# Mutating a minibinder against a DUF2218 protein

The target was a DUF2218 domain-containing protein from Pseudomonadaceae.

Target sequence: MYQSRASVSTPNAERLIKRLSNHWRHKFPVQLSPEGADIELPIGTCSLHNTQGGLQVTLKASEDEQLQRMQTVVADHLQRMGNDEALAFDWQP

Starting binder: QEKAKKFSKKELKKLRKAQKKIFSGKGASKEAVKQLKKFVKALPSKTAKKLEKLLKKYLKSGFDKKAKRKYKKEFTKALFKYLSQ

A model of the two together, with the target as the first chain:
Amino acid sequence: MYQSRASVSTPNAERLIKRLSNHWRHKFPVQLSPEGADIELPIGTCSLHNTQGGLQVTLKASEDEQLQRMQTVVADHLQRMGNDEALAFDWQP
Amino acid sequence: QEKAKKFSKKELKKLRKAQKKIFSGKGASKEAVKQLKKFVKALPSKTAKKLEKLLKKYLKSGFDKKAKRKYKKEFTKALFKYLSQ
Repeated sequence: MYQSRASVSTPNAERLIKRLSNHWRHKFPVQLSPEGADIELPIGTCSLHNTQGGLQVTLKASEDEQLQRMQTVVADHLQRMGNDEALAFDWQP
Repeated sequence: QEKAKKFSKKELKKLRKAQKKIFSGKGASKEAVKQLKKFVKALPSKTAKKLEKLLKKYLKSGFDKKAKRKYKKEFTKALFKYLSQ
């Protein structure tokens, strides 16, 4: 199992979590909580956590290329859902 | 006409396991290929046709490591494009 995490500085974590979760919930299981969301995907899992001033994103995949692709796709979706806010993703193990 | 199927956690776990076995490069088991095909056929028909074609090309590439890597990458890309819709 391969894992990566990013902590994104943003005042809008709640909105980002809501928009990403709503994007996928008609296709895939989404478990919401006051602190975030856990999303099951065909290639792995995406967990989002509101850190009160930031967003923690945790990705898990069974293969390294799928993890790398998931990093790109999740970052692109969150950036689009952030509209004009510039989001910086620094993916760490 | 065609509404996207909502997948369960259990179905996705089986799918991820099947993908791992198939794309490991050691040869795909018959059962793993069956499970991945079942998932792909449950997708909207345009996406399903594209993914089926790429999986077939992957499986037919034999010992060609470069071709297998190419078709695995294209399959993964097409699957993620579906996720973006």

Every structure and every change in binding described here came from a computer's assessment of predicted interfaces, and none was measured.

## The N-terminal loop and its neighbours

Let's begin with Lys5Trp, in the binder's N-terminal loop, where the lysine only grazed the target's Lys27. It came out behind the starting design, our template, in the prediction. The tryptophan found no steady partner, and the binder's Lys6 stopped packing against target His26 and Lys27, so the bulky ring may have unsettled the loop.

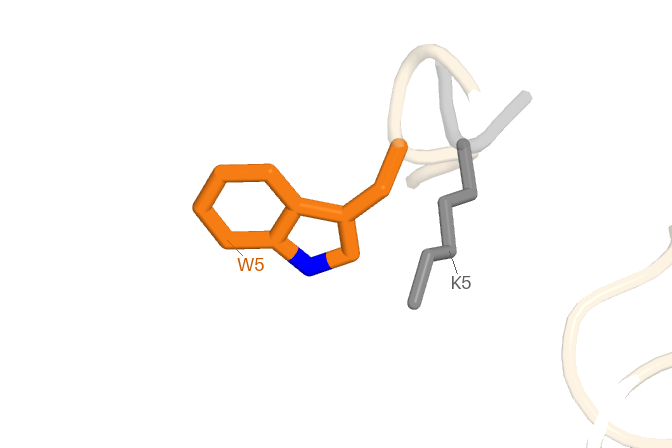
Lys5Trp, with no target residue near enough to draw; throughout the close-ups, old side chains are gray, new ones orange and target residues blue. In every panel, a dashed line is a polar contact in that particular model; the text counts only contacts that most of the models share.

Round two was Phe7Asp. This loop phenylalanine lay against the target's Phe28 and made a backbone-to-backbone hydrogen bond with its Lys27. The prediction put the variant behind. Aspartate held no steady contact, and the binder's Lys6 lost its hold on target Arg25, His26 and Lys27. The ring had probably kept the loop positioned for those interactions.

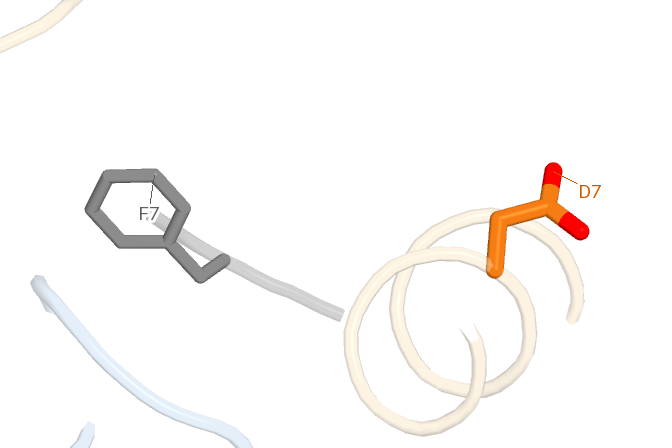
Phe7Asp, with the old binder laid onto the new pose and no target residue within drawing range.

Next came Leu15Met + Gln19Phe + Leu79Phe. In helix 1, Leu15 rested on the target's Pro42, while Gln19 hydrogen-bonded to that proline's backbone and to Gln66. Leu79, in helix 4, just brushed target Pro42 and Ile43. Together they came out behind in the prediction. Met15 kept its contact and Phe79 packed more fully, but Phe19 could not replace the hydrogen bonds. That loss is a plausible cause, though it was never tested alone.

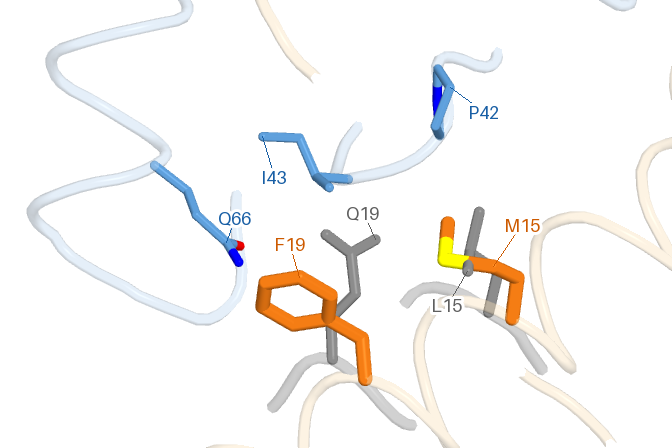
Gln19Phe and Leu15Met beside target Pro42, Ile43 and Gln66.

Round four tried Lys5Glu, again replacing the lysine at the edge of the target's Lys27. This landed far behind in the prediction, with no reliable binding arrangement. You might have expected an acid to suit a nearby lysine, and the contacts don't explain why it failed to.

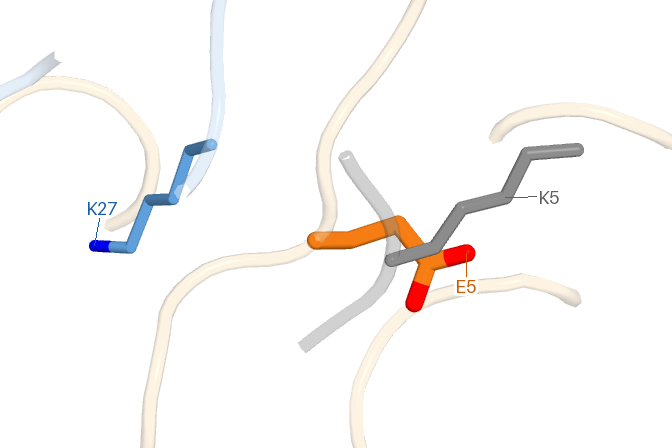
Lys5Glu near target Lys27, with the variant laid onto the earlier pose.

Then we had Ser8Gly + Lys9Asp + Gln85Arg. Ser8 skimmed the target's Pro29, Lys9 in helix 1 lay against its Glu40, and the C-terminal Gln85 made a backbone hydrogen bond to its Lys27. The trio fell far behind in the prediction, and could not be placed on the target with confidence. Asp9 may have repelled Glu40, Arg85 may have repelled Lys27, or glycine may have loosened the loop. We can't separate these.

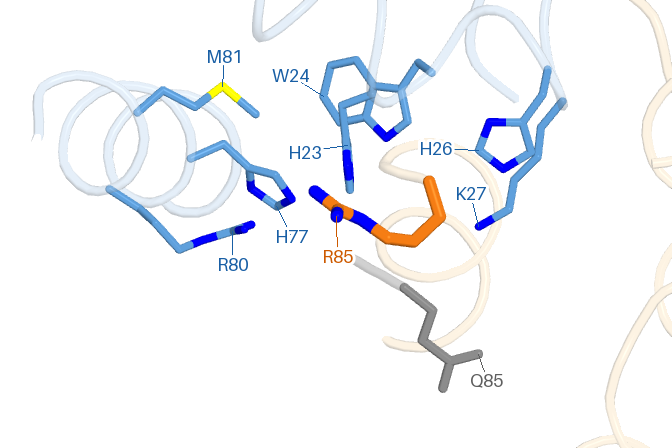
Gln85Arg, laid onto the earlier pose, among target residues including His23, Trp24, Lys27 and His77.

## The hydrophobic side chains

Round six was Phe80Tyr, in helix 4, where the ring sat against the target's Ile43, Arg69, Met70 and Val73. In the prediction, tyrosine came out behind. It kept that packing and even hydrogen-bonded to the backbone of target Gln66, but the binder's Tyr82 and Gln85 lost their backbone bonds to Lys27. Accommodating the hydroxyl may have nudged the end of the helix out of place.

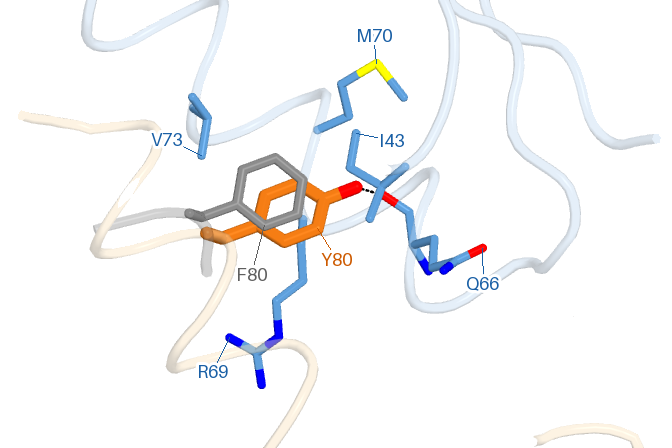
Phe80Tyr against target Ile43, Gln66, Arg69, Met70 and Val73.

Phe23His changed a helix 1 residue that hardly reached the target's Glu63. The variant ended up far behind in the prediction, without a trustworthy pose. So faint a contact doesn't account for that; perhaps the phenylalanine supported the binder's own fold.

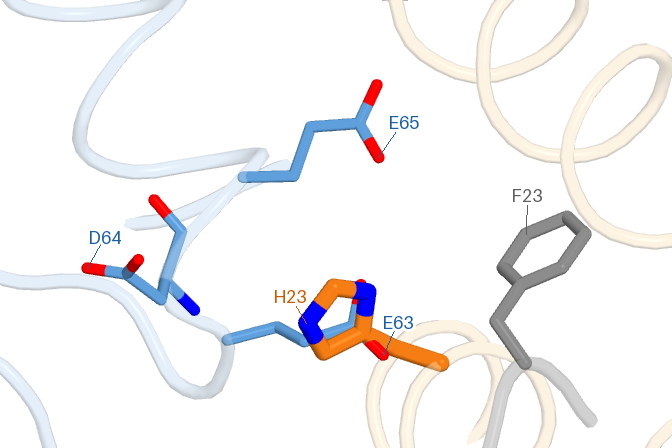
Phe23His near target Glu63, Asp64 and Glu65, with the variant laid onto the earlier pose.

In helix 2, Phe39Tyr altered a ring that leaned on the target's Pro42. The prediction left it behind the template. Tyr39 had no steady target contact, and the binder's Gln19 lost its hydrogen bond to the Pro42 backbone. A hydroxyl apparently fitted poorly in this nonpolar spot.

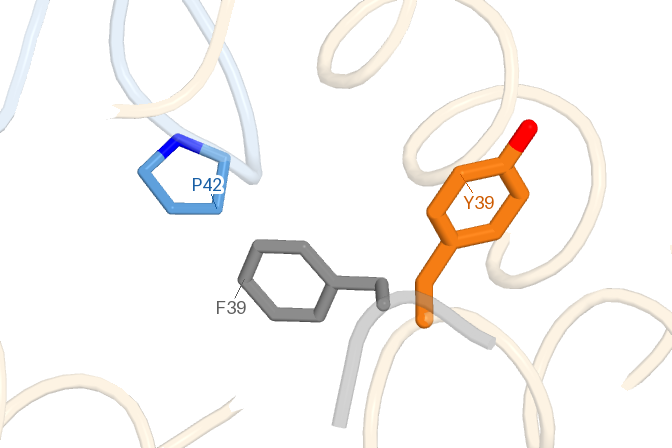
Phe39Tyr beside target Pro42.

Round nine was Leu12Lys. From helix 1, this leucine reached across the target's Phe28, Pro29, Glu40, Leu41 and Pro42. Lysine came out far behind in the prediction, and no convincing complex emerged. Burying a charge on this largely hydrophobic patch probably cost more than Glu40 could repay.

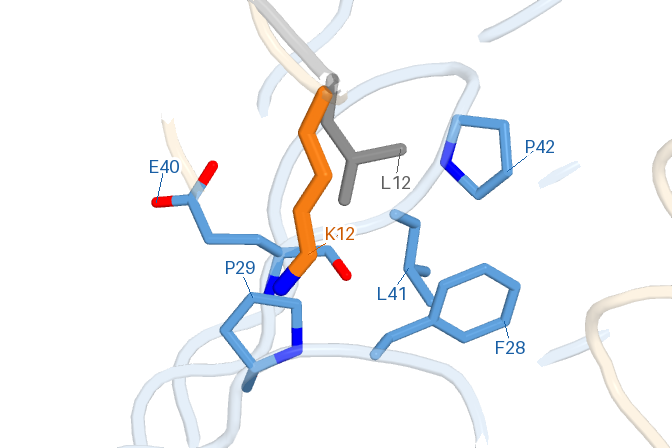
Leu12Lys, laid onto the earlier pose, over target Phe28, Pro29, Glu40, Leu41 and Pro42.

## Along helix 4

Lys77His replaced a helix 4 lysine that lay against the target's Arg69. It came out ahead in the prediction and became the template. Histidine kept the packing and added a hydrogen bond to Arg69, and being mostly neutral, it likely eased the repulsion between like charges. The pose shifted too, moving the backbone bond of the binder's Phe7 from target Lys27 to His26.

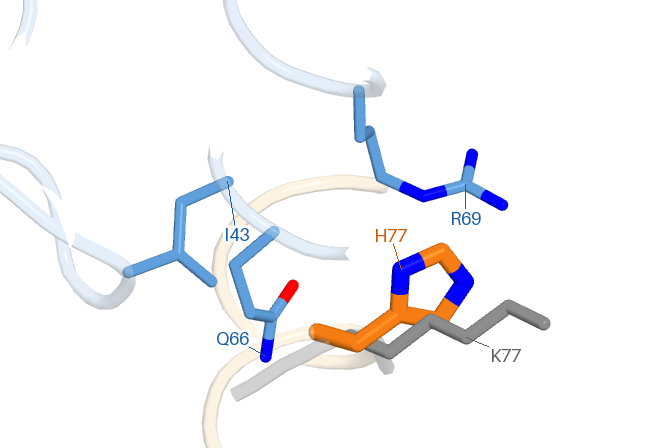
Lys77His with target Ile43, Gln66 and Arg69, the old binder laid onto the new pose.

On that template came Arg16Asn + Thr76Ala + Leu79Met. Arg16, in helix 1, now packed against the target's Pro29 and Pro42, Thr76 hydrogen-bonded to its Gln66, and Leu79 touched Pro42. The prediction placed this set far behind. Met79 stayed on Pro42 and Ala76 met Pro42 and Ile43, but Asn16 had no steady partner, and the binder lost contacts with target His26. The shorter reach at 16 or the missing hydrogen bond at 76 could each have contributed.

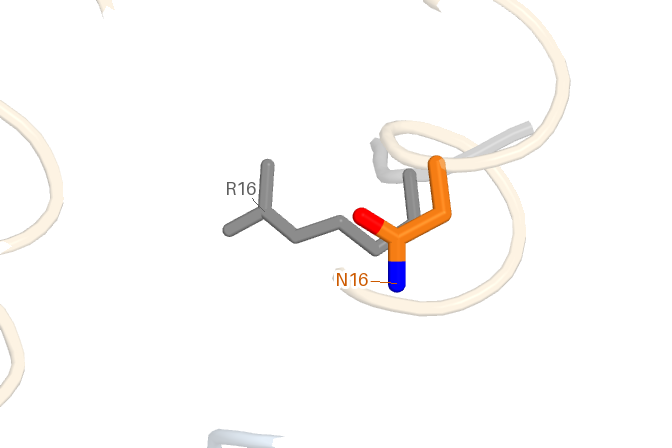
Arg16Asn, with the old binder laid onto the new pose and no target residue close enough to show.

Round twelve combined Leu12Ile + Lys73Arg + Thr76Tyr. Leu12 lay along the target loop from His26 to Pro29. Lys73 formed a salt bridge with target Glu65 and touched Glu63 and Gln66, while Thr76 had its bond to Gln66. This combination came out ahead in the prediction and took over as the template.

The pose moved again, restoring the bonds from the binder's Lys6 and Phe7 to target Arg25 and Lys27. Ile12 covered target Phe28, Pro29, Glu40 and Pro42, and Tyr76 spread over Ile43, Gln66 and Arg69. Arg73 made a backbone hydrogen bond to target Arg69, though it brought like charges close. Broader packing may have helped, but no single mutation can take the credit.

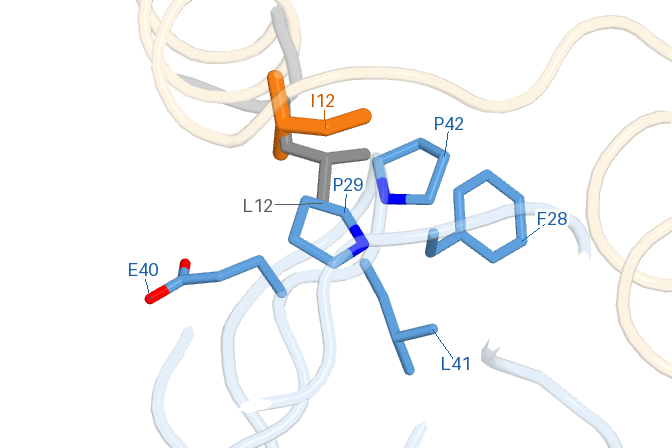
Leu12Ile over target Phe28, Pro29, Glu40, Leu41 and Pro42, with the old binder laid onto the new pose.

Near the end of helix 4 came Leu83Ile. The leucine packed against the target's Phe28 and Pro42, and its backbone hydrogen-bonded to Trp24. Isoleucine came out far ahead in the prediction, and was carried forward. It kept those contacts and also packed on Trp24, while the binder's Ser84 gained a backbone bond to target His23. Branching closer to the backbone seems to have fitted this aromatic-lined corner better.

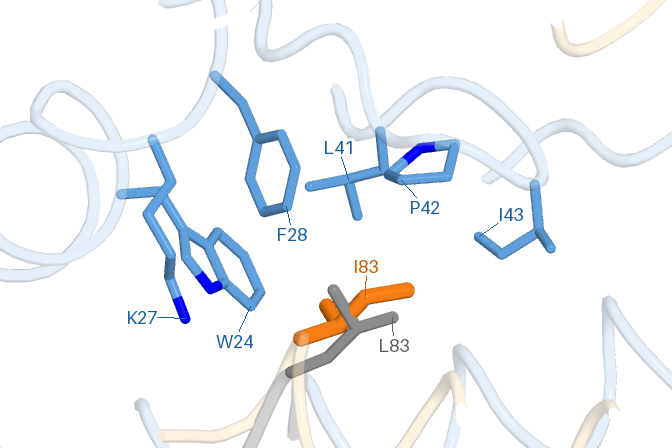
Leu83Ile among target Trp24, Lys27, Phe28, Leu41, Pro42 and Ile43.

## The two flanks of the interface

Back in the N-terminal loop, Ser8Asn replaced a serine that only skimmed the target's Pro29. It came out about level in the prediction, so the template kept serine. Asparagine made the same glancing contact, which suggests that either small polar residue could serve.

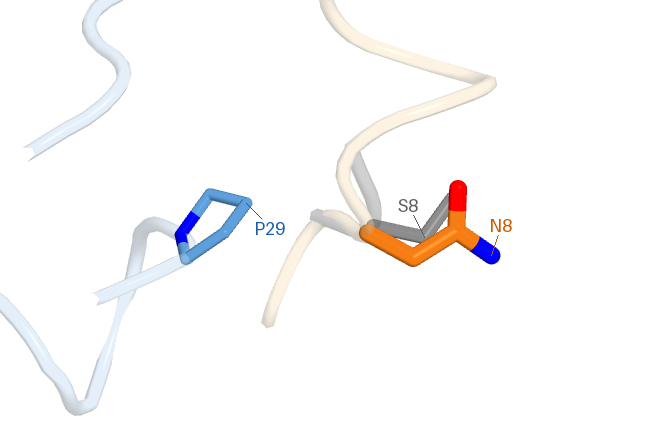
Ser8Asn next to target Pro29.

Round fifteen was Phe7Lys, with the phenylalanine once more packed on the target's Phe28 and backbone-bonded to its Lys27. Lysine finished behind in the prediction. It found no steady contact, and the binder's Lys6 slipped off target His26 and Lys27. Both charges had now fared similarly here, pointing to the missing ring as the likely cause.

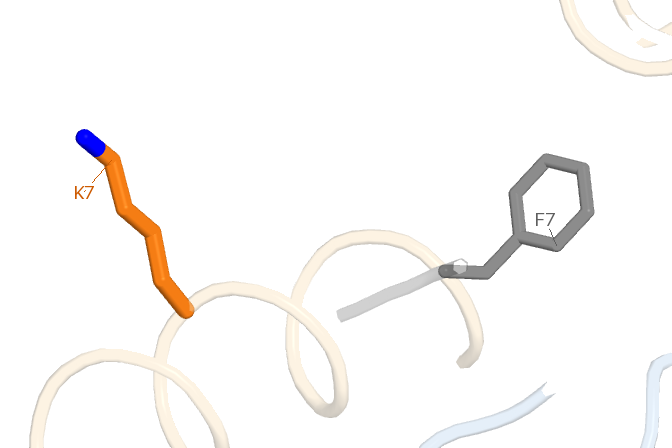
Phe7Lys, with the old binder laid onto the new pose and no target residue near enough to appear.

On the other flank, Lys72His changed a helix 4 lysine that formed a salt bridge with the target's Glu63. The variant came out far behind in the prediction. His72 made no steady contact, and the binder's Tyr76 came away from target Arg69. Histidine was presumably too short and too weakly charged to hold the glutamate.

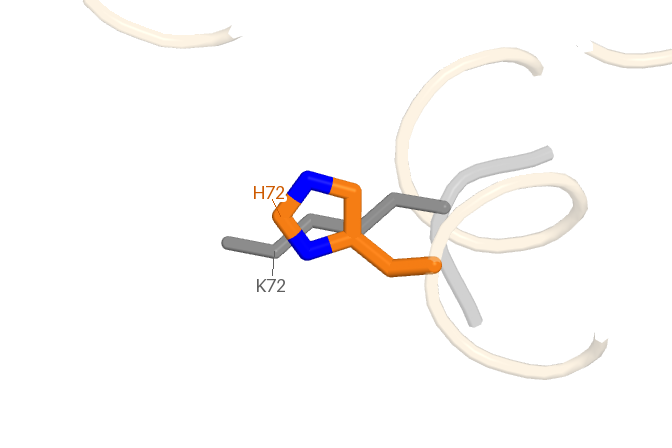
Lys72His, with the old binder laid onto the new pose and no target residue in range.

Round seventeen brought Lys72Arg + Tyr76Trp + Phe80Leu. Lys72 paired with the target's Glu63, Tyr76 covered its Ile43, Gln66 and Arg69, and Phe80 sat on Ile43, Arg69, Met70 and Val73. The prediction had this variant behind the template. Arg72 switched to target Glu65, Trp76 traded Ile43 for Glu65, and Leu80 reached only Ile43 and Val73. Thinner hydrophobic packing may be the reason, although the changed salt bridge could also matter.

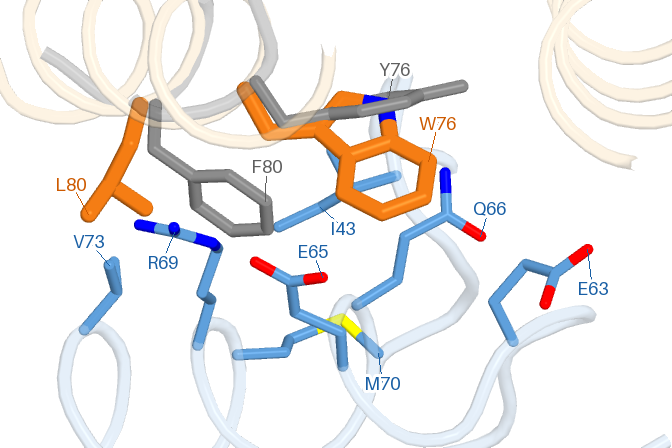
Phe80Leu and Tyr76Trp against target Ile43, Glu63, Glu65, Gln66, Arg69, Met70 and Val73.

## The whole interface

The best design was the one from round thirteen, carrying Leu12Ile + Lys73Arg + Thr76Tyr + Lys77His + Leu83Ile. It came out far ahead of the start in the prediction, with a confidently modelled interface.

Final binder: QEKAKKFSKKEIKKLRKAQKKIFSGKGASKEAVKQLKKFVKALPSKTAKKLEKLLKKYLKSGFDKKAKRKYKREFYHALFKYISQ

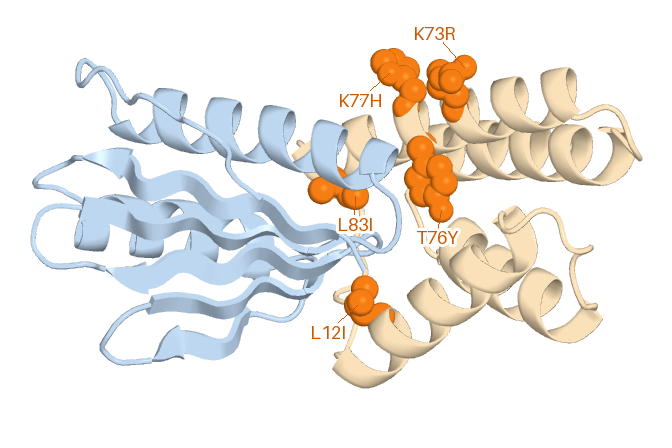
The final complex, with the target pale blue, the binder pale orange and the side chains that differ from the start as orange spheres.

So what does this target want? The predictions favored closely fitted nonpolar side chains in the centre. On the binder, that meant leucine or isoleucine at 12, and Leu15 and Phe39, all around the target's Pro42. It also meant Phe80 against target Ile43, Met70 and Val73, and especially Ile83 against Trp24, Phe28 and Pro42. Tyr76 extended this packing, though it was never tested alone.

Around that centre, the predictions favored Phe7, whose ring appeared to steady the backbone pairing with target Lys27, and Lys72, paired with target Glu63. In the final model, the binder's Arg16 and Arg73 also made salt bridges, to target Glu40 and Glu65, and its Gln19 bonded to the Pro42 backbone. At 77, histidine was preferred to lysine, although it kept no steady target contact in that final model.

The predictions argued against charges at binder positions 7 and 12, hydroxyls on Phe39 and Phe80, and histidine at 72. They also favored keeping Lys5 and Phe23, which scarcely touched the target and yet tolerated none of the replacements tried.